The starting design was a nanobody (VHH) modelled against muconolactone Delta-isomerase from Actinomycetes. Every structure and effect described here came from a model that predicts structures, and no binding was measured.

Target sequence: MDFLVEIAVALPAGMPVAERAALLERERQRGSELRAAGTLERIWRLPGRLANVGIWTTPDAEALHAALTSLPVWPHAEITVTVLARHPLEGALDGEDRAAG

Starting nanobody: QVQLVETGGGLVQAGGSLRLSCAASGRTSPPFLMAWFRQAPGTEREFVALINYRGKTKYADSVKGRFVISRDNDKNMAYLQMNSLKSEDTAIYYCGATDNAAAKDVLRPSSYDYWGQGTQVTVSS

The predicted pose of the binder on its target:
């Protein structure tokens, strides 16, 4: 299944600079692991915000949730998930029979 | 019980080619990730290549451009096409698999839950 995922991160105002930098480095490393597995297929920065939107690919919603909660920024994240279905323009399977009514 | 079985190993001259196969039995759904690792005598298992169930691949730098991983989800198979083989490619090649889309380090053997018994590849000069 494919999911459109938006992640917006709101770190505590009083977080020390070194602690914030370490958290974001762990986040970068975790993102790289998910990309290596192909779980995180593509990701974009949302300009002007500590936020991104990406295409995530997992077998089901439970697998997606496990992947999202594994992010170091999870405790500070607001996440929006939109489930995506295959669009016929993506090369619909030729010869696939359609059920009559 | 999920079982992985590697085939296709053997002796080949340097510069030659070999194709390894890994069959996953005991399940109907394809594993999320399948990967090849290799182990030469006196070394730890090292990552060679991985492929997820959607066809996303990653390769170790030492094999990039020479090896091609692929899979057939309908047959629950993974393949490793090895071209331009070198003596340093001599090793036992293991197929690994996992269903964990949130695995922490997919380049490490510890991220894989199922393993085959391995197939020997020997590259002679």
């Amino acid at each position: 299944m494919d999911f459109l995922v938006e992640i917006a991160v709101a770190l505590p105002a009083g977080m020390p600079v070194a602690e914030r930098a370490a958290l974001l480095e762990r986040e970068r490393q975790r993102g790289s692991e998910l990309r290596a597995a192909g779980t995180l297929e593509r990701i974009w920065r949302l300009p002007g915000r500590l936020a991104n939107v990406g295409i995530w690919t997992t077998p089901d919603a439970e697998a997606l949730h496990a992947a999202l909660t594994s992010l170091p920024v999870w405790p500070h994240a607001e996440i929006t998930v939109t489930v995506l279905a295959r669009h016929p323009l993506e090369g619909a399977l030729d010869g696939e029979d359609r059920a009559a009514g | 019980q999920v079982q992985l079985v590697e085939t296709g190993g053997g002796l080949v001259q340097a510069g030659g080619s070999l194709r390894l196969s890994c069959a996953a039995s005991g399940r109907t759904s394809p594993p999320f990730l399948m990967a090849w690792f290799r182990q030469a005598p006196g070394t730890e298992r090292e990552f060679v290549a991985l492929i997820n169930y959607r066809g996303k691949t990653k390769y170790a730098d030492s094999v990039k451009g020479r090896f091609v991983i692929s899979r057939d989800n309908d047959k629950n198979m993974a393949y490793l096409q090895m071209n331009s083989l070198k003596s340093e490619d001599t090793a036992i090649y293991y197929c690994g698999a996992t269903d964990n889309a949130a695995a922490k380090d997919v380049l490490r053997p510890s991220s894989y839950d199922y393993w085959g018994q391995g197939t020997q590849v020997t590259v002679s000069s």

Residues are numbered sequentially along each chain, without an antibody numbering scheme. The nanobody sat over the end of a target helix, at A36 and A37, and the following loop, G38 and T39. In CDR1, F32 lay against target T39 and P59, and L33 against target A37. In CDR2, N52 and Y53 hydrogen-bonded to the target backbone, R54 formed a salt bridge with target D2, and K56 and K58 rested on target G38 and A36, respectively. CDR3 used its own backbone, from A101 to A103, to hydrogen-bond with target T39 and R30, while V106 covered target A36 and A37. This design was the first baseline, the running best against which a mutant was compared.

## Mutant 1: position 104

Changing K to Y at position 104, in CDR3, was predicted to boost binding. The lysine had only grazed target R30 and E33, whereas the tyrosine settled against both. An aromatic ring offers a broad surface for long charged side chains to lie along, which probably suited this face of the helix. The mutant became the baseline.

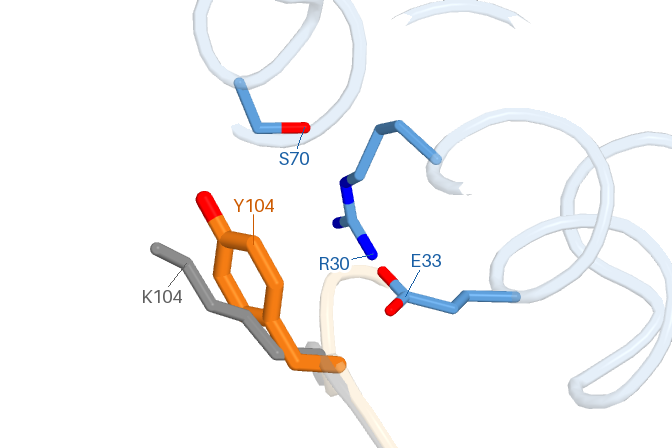
K to Y at position 104, with the old side chain in gray, the new one in orange, and target R30, E33 and S70 in blue. These views use one predicted model apiece and draw its polar contacts as dashes; some don't hold up in repeat predictions, and the text doesn't count them.

## Mutant 2: position 32

The mutation of F to M at position 32, in CDR1, brought a large predicted loss. Phenylalanine had rested on target T39 and P59, and with methionine the nanobody could not be placed reliably. Both residues are hydrophobic, so the flat, rigid shape of the ring may have been what mattered. F32 stayed.

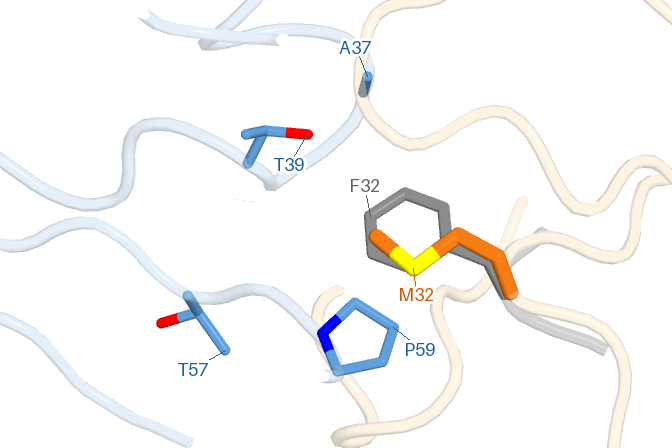
F to M at position 32, shown with target A37, T39, T57 and P59.

## Mutant 3: position 102

In CDR3, A to D at position 102 was expected to hurt. Aspartate preserved the backbone hydrogen bond to target R30 and the contact with target A67, and it also reached target A66. Alanines offer a carboxylate little in exchange for the water it must shed, which may explain why the added contact did not pay. The baseline kept A102.

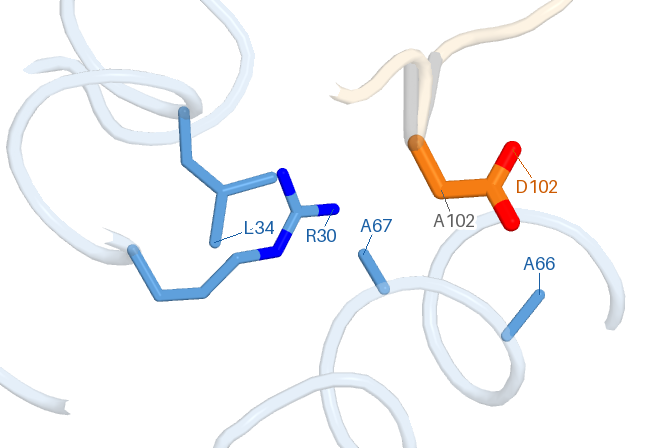
A to D at position 102, beside target R30, L34, A66 and A67.

## Mutant 4: position 50

A predicted loss followed from L to F at position 50, in CDR2. Leucine had made only a glancing contact with target A36. Phenylalanine pressed against target A37, and the nanobody's K56 picked up a contact with target A36. These additions did not explain the loss, though the larger ring may have crowded its neighbours within the nanobody. The mutation was set aside.

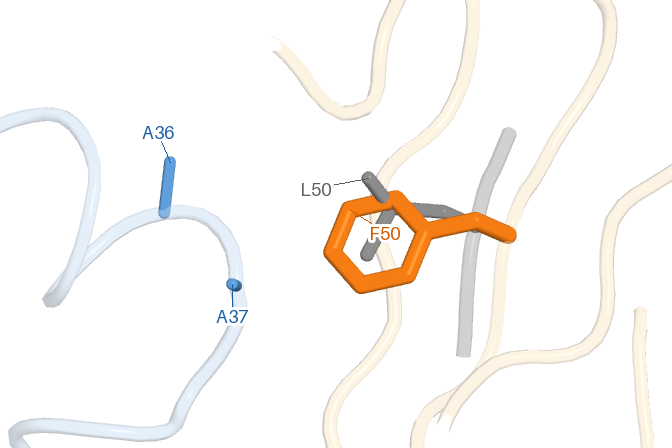
L to F at position 50, with target A36 and A37.

## Mutant 5: position 50

Changing L to I at position 50 was predicted to diminish binding. Isoleucine skimmed target A36 just as leucine had, so the contacts gave no reason for the difference. The two are the same size, but isoleucine branches nearer the backbone and may have fitted its surroundings less well. L50 remained.

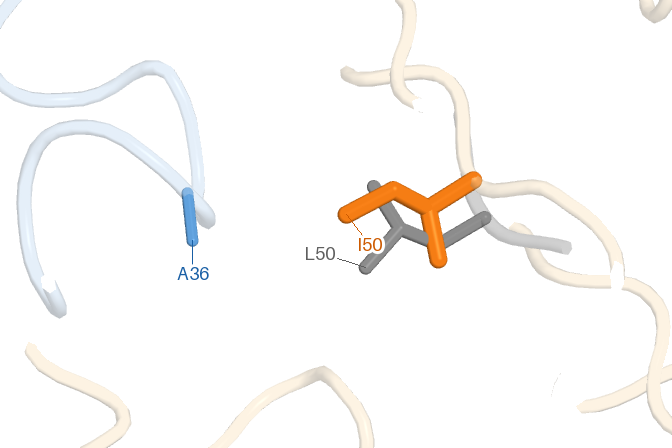
L to I at position 50, near target A36.

## Mutant 6: position 104

The mutation of Y to Q at position 104 was expected to hurt. Where tyrosine had lain against target R30 and E33, glutamine hardly met them, much like the original lysine. With both flexible polar side chains falling short, the ring's broad surface looked the likely source of its advantage. The baseline retained Y104.

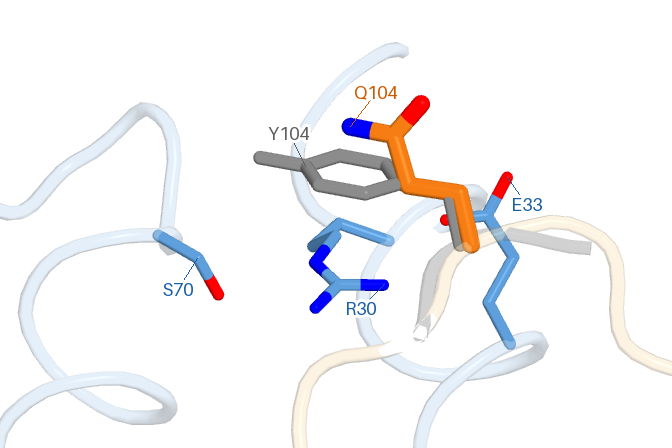
Y to Q at position 104, alongside target R30, E33 and S70.

## Mutant 7: positions 32 and 56

Combining F to N at position 32 with K to Y at position 56 was predicted to diminish binding sharply. In the baseline, F32 contacted target T39 and P59, and K56 contacted target G38. The mutant gave no dependable arrangement to compare. Removal of the ring at position 32 was a plausible cause, given mutant 2, but the tyrosine's effect could not be separated out. Neither mutation was kept.

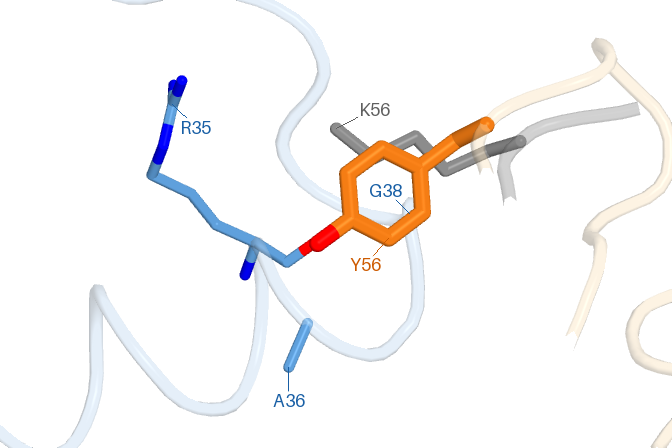
K to Y at position 56, shown with target R35, A36 and G38.

## Mutant 8: position 50

With L to V at position 50, the result was a predicted loss. The shorter valine gave up even leucine's faint contact with target A36. Larger, equal-sized and smaller replacements had now all fared worse, suggesting that leucine's particular shape mattered, perhaps in supporting the nanobody's binding loops. The baseline was unchanged.

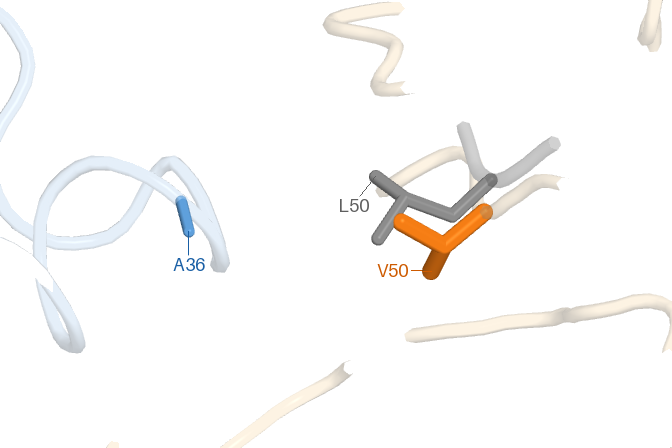
L to V at position 50, with target A36.

## Mutant 9: positions 56 and 102

Together, K to Q at position 56 and A to M at position 102 were expected to hurt badly. K56 had leaned on target G38, while A102 had sat against target A67 with its backbone bonded to target R30. The mutant's placement was too uncertain for its contacts to be read. Methionine may have been too bulky for so close an approach, but either mutation could have contributed. Both were dropped.

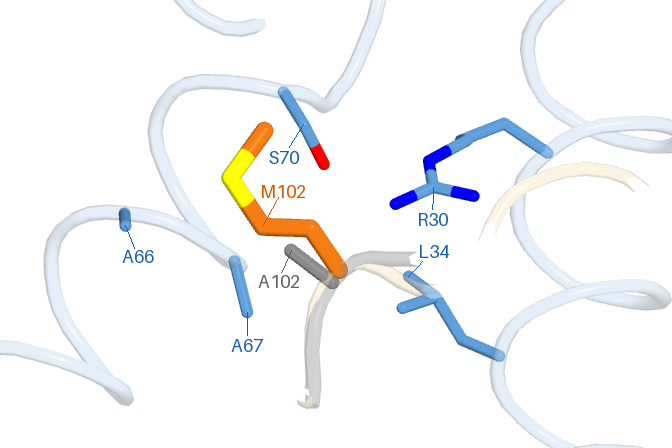
A to M at position 102, among target R30, L34, A66, A67 and S70.

## Mutant 10: position 53

In CDR2, Y to K at position 53 produced a large predicted loss. Tyrosine had hydrogen-bonded to the backbone of target M1 and T58 and rested against target T57. With lysine, no trustworthy complex emerged. A flexible, charged chain was presumably a poor substitute for a ring that combined packing with hydrogen bonding. Y53 stayed.

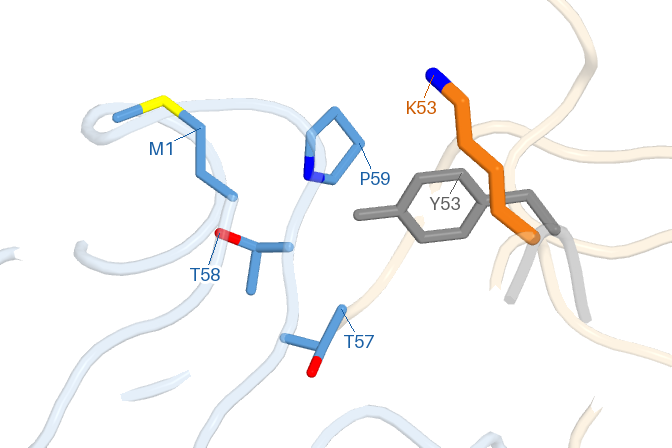
Y to K at position 53, near target M1, T57, T58 and P59.

## Mutant 11: position 53

Changing Y to I at position 53 was predicted to diminish binding. Isoleucine held none of tyrosine's contacts and found no lasting ones of its own. The neighbouring N52 also lost its hydrogen bond to the backbone of target A37, suggesting that the disturbance spread along CDR2. The baseline again kept tyrosine.

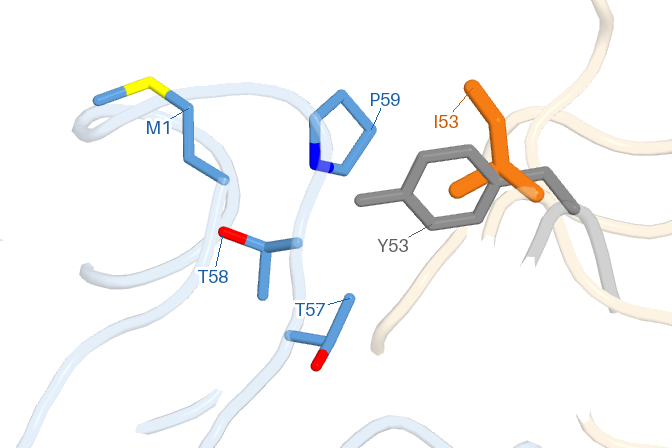
Y to I at position 53, shown with target M1, T57, T58 and P59.

## Mutant 12: position 103

In CDR3, A to P at position 103 was expected to help. Proline maintained the backbone hydrogen bond to target R30 and added contact with target A37. Although proline has no backbone NH to donate, its carbonyl can still accept a hydrogen bond from arginine. Its ring also restricts the backbone, which may have steadied the loop in its bound shape. P103 joined Y104 in the baseline.

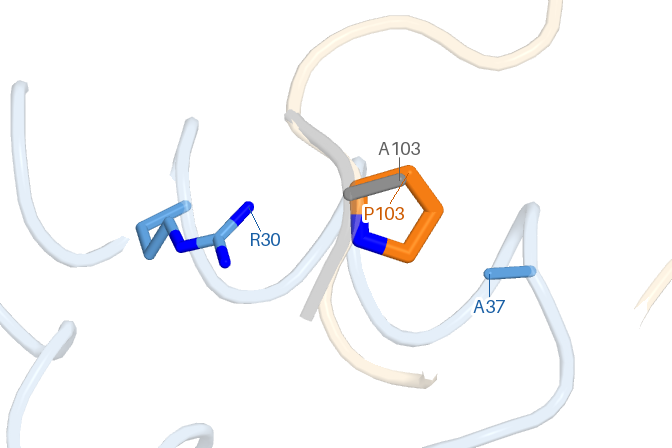
A to P at position 103, beside target R30 and A37.

## Mutant 13: position 56

On its own, K to Q at position 56 gave a predicted loss. Lysine had lain against target G38, whereas glutamine only brushed target G38 and E41. Lysine's reach, or its positive charge near the target's acidic E41, may have suited the site better. This mutation might therefore have contributed to the loss in mutant 9, although the baseline had since changed. K56 was retained.

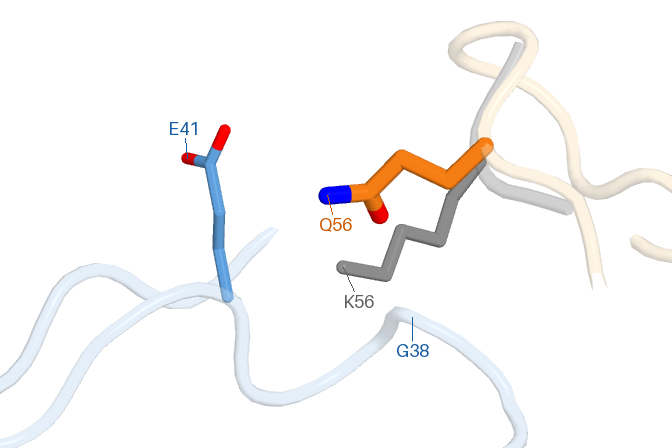
K to Q at position 56, with target G38 and E41.

## Mutant 14: positions 52 and 58

Pairing N to T at position 52 with K to E at position 58 was predicted to boost binding. Asparagine's hydrogen bond to the backbone of target A37 gave way to threonine nestling against target A37 and G38. K58 had by now been only marginally in touch with target A36, and glutamate made no persistent contact.

The surrounding interface shifted too. The nanobody's F32 reached target T57, R54 met target E41, and K56 hydrogen-bonded to the backbone of target R35, while Y53 lost its hold on target M1, T57 and T58. CDR2 appeared to have reseated around the helix end, though neither mutation could be credited alone. Both entered the baseline.

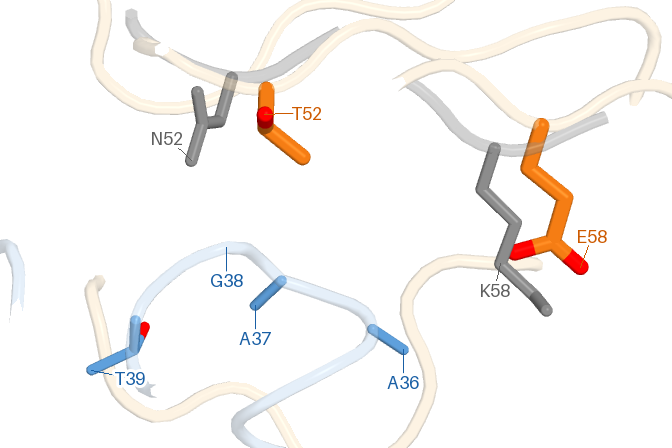
N to T at position 52 and K to E at position 58, with target A36, A37, G38 and T39.

## Mutant 15: position 52

The mutation of T to A at position 52 was expected to hurt. Alanine scarcely reached target A37 and G38, where threonine had fitted closely, and the nanobody's K56 lost its hydrogen bond to the backbone of target R35. Threonine probably both filled this space and helped to position the rest of the loop. T52 stayed.

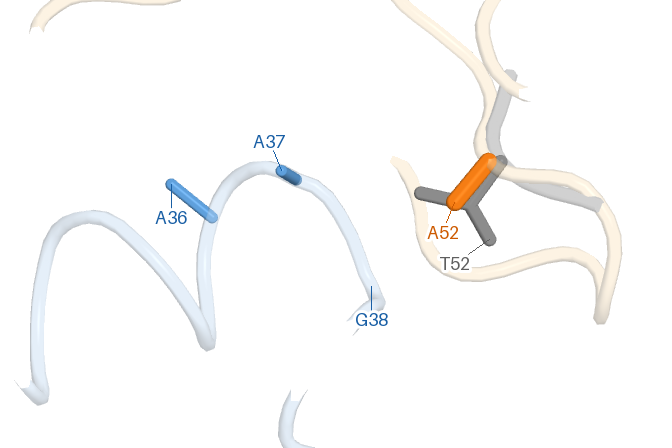
T to A at position 52, near target A36, A37 and G38.

## Mutant 16: positions 52 and 54

Making T to V at position 52 along with R to N at position 54 led to a large predicted loss. Valine stayed against target G38 but no longer against A37. Asparagine gave up arginine's salt bridge with target D2 and made only fleeting contact with target G38, E41 and T57. In CDR1, L33 regained contact with target A37, while F32 drew away from target T57. The missing charge pair was a likely cause, but removing threonine's hydroxyl may also have mattered. Neither mutation was carried forward.

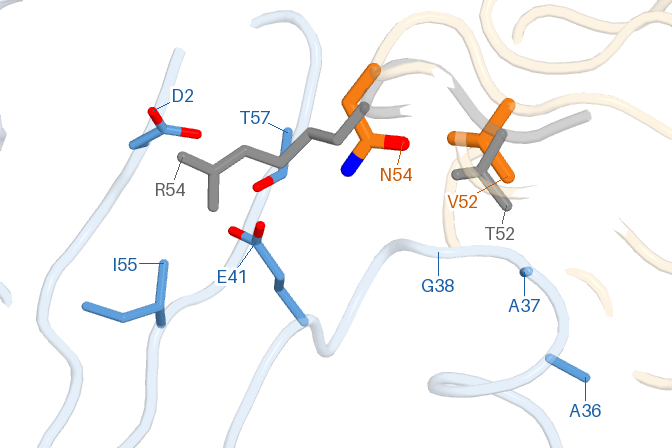
T to V at position 52 and R to N at position 54, with target residues including D2, A37, G38, E41 and T57.

## The final design

The best design overall was mutant 14, a large predicted gain over the start, and its interface was modelled with confidence. It carried N to T at position 52, K to E at position 58, A to P at position 103 and K to Y at position 104.

Final nanobody: QVQLVETGGGLVQAGGSLRLSCAASGRTSPPFLMAWFRQAPGTEREFVALITYRGKTEYADSVKGRFVISRDNDKNMAYLQMNSLKSEDTAIYYCGATDNAAPYDVLRPSSYDYWGQGTQVTVSS

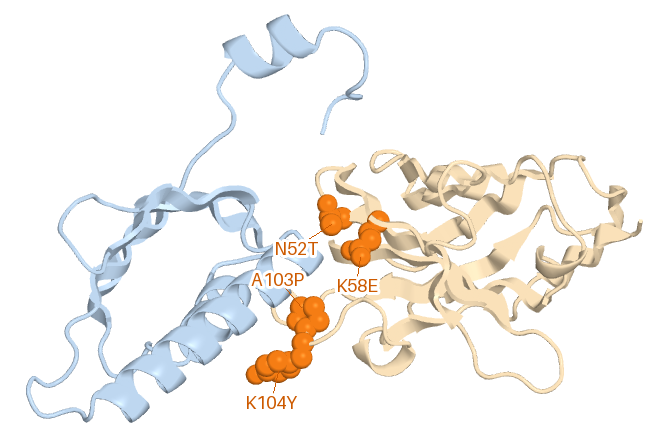
The whole final complex, with the target in pale blue, the nanobody in pale orange, and the side chains that differ from the start as orange spheres.

## What the predictions favored

For this target, the predictions favored a close fit around the helix running through R30 to A37 and the loops beside it. In the nanobody's CDR3, that meant backbone hydrogen bonds from positions 101 to 103, with a small, uncharged alanine at 102 and proline at 103. An aromatic ring at 104 suited target R30 and E33. A101 and V106 also held their contacts, but neither was varied.

In CDR1, the preference was for a phenylalanine ring at 32, against target T39, T57 and P59. In CDR2, it was for a compact threonine at 52, introduced together with glutamate at 58, and for long, positively charged side chains at 54 and 56, reaching target D2 and the backbone of target R35. The evidence for R54 came only from a double mutant. Leucine at 50 and tyrosine at 53 outdid every replacement tried, although neither was among the final contacts.

The changes to avoid, by these predictions, were removing the rings at 32, 53 or 104, shrinking 52 to alanine, reshaping L50, neutralizing K56 or probably R54, and putting a negative charge or possibly bulk at 102. Extra contact alone was no assurance of a predicted gain, as F50 and D102 both touched more of the target and were still expected to hurt.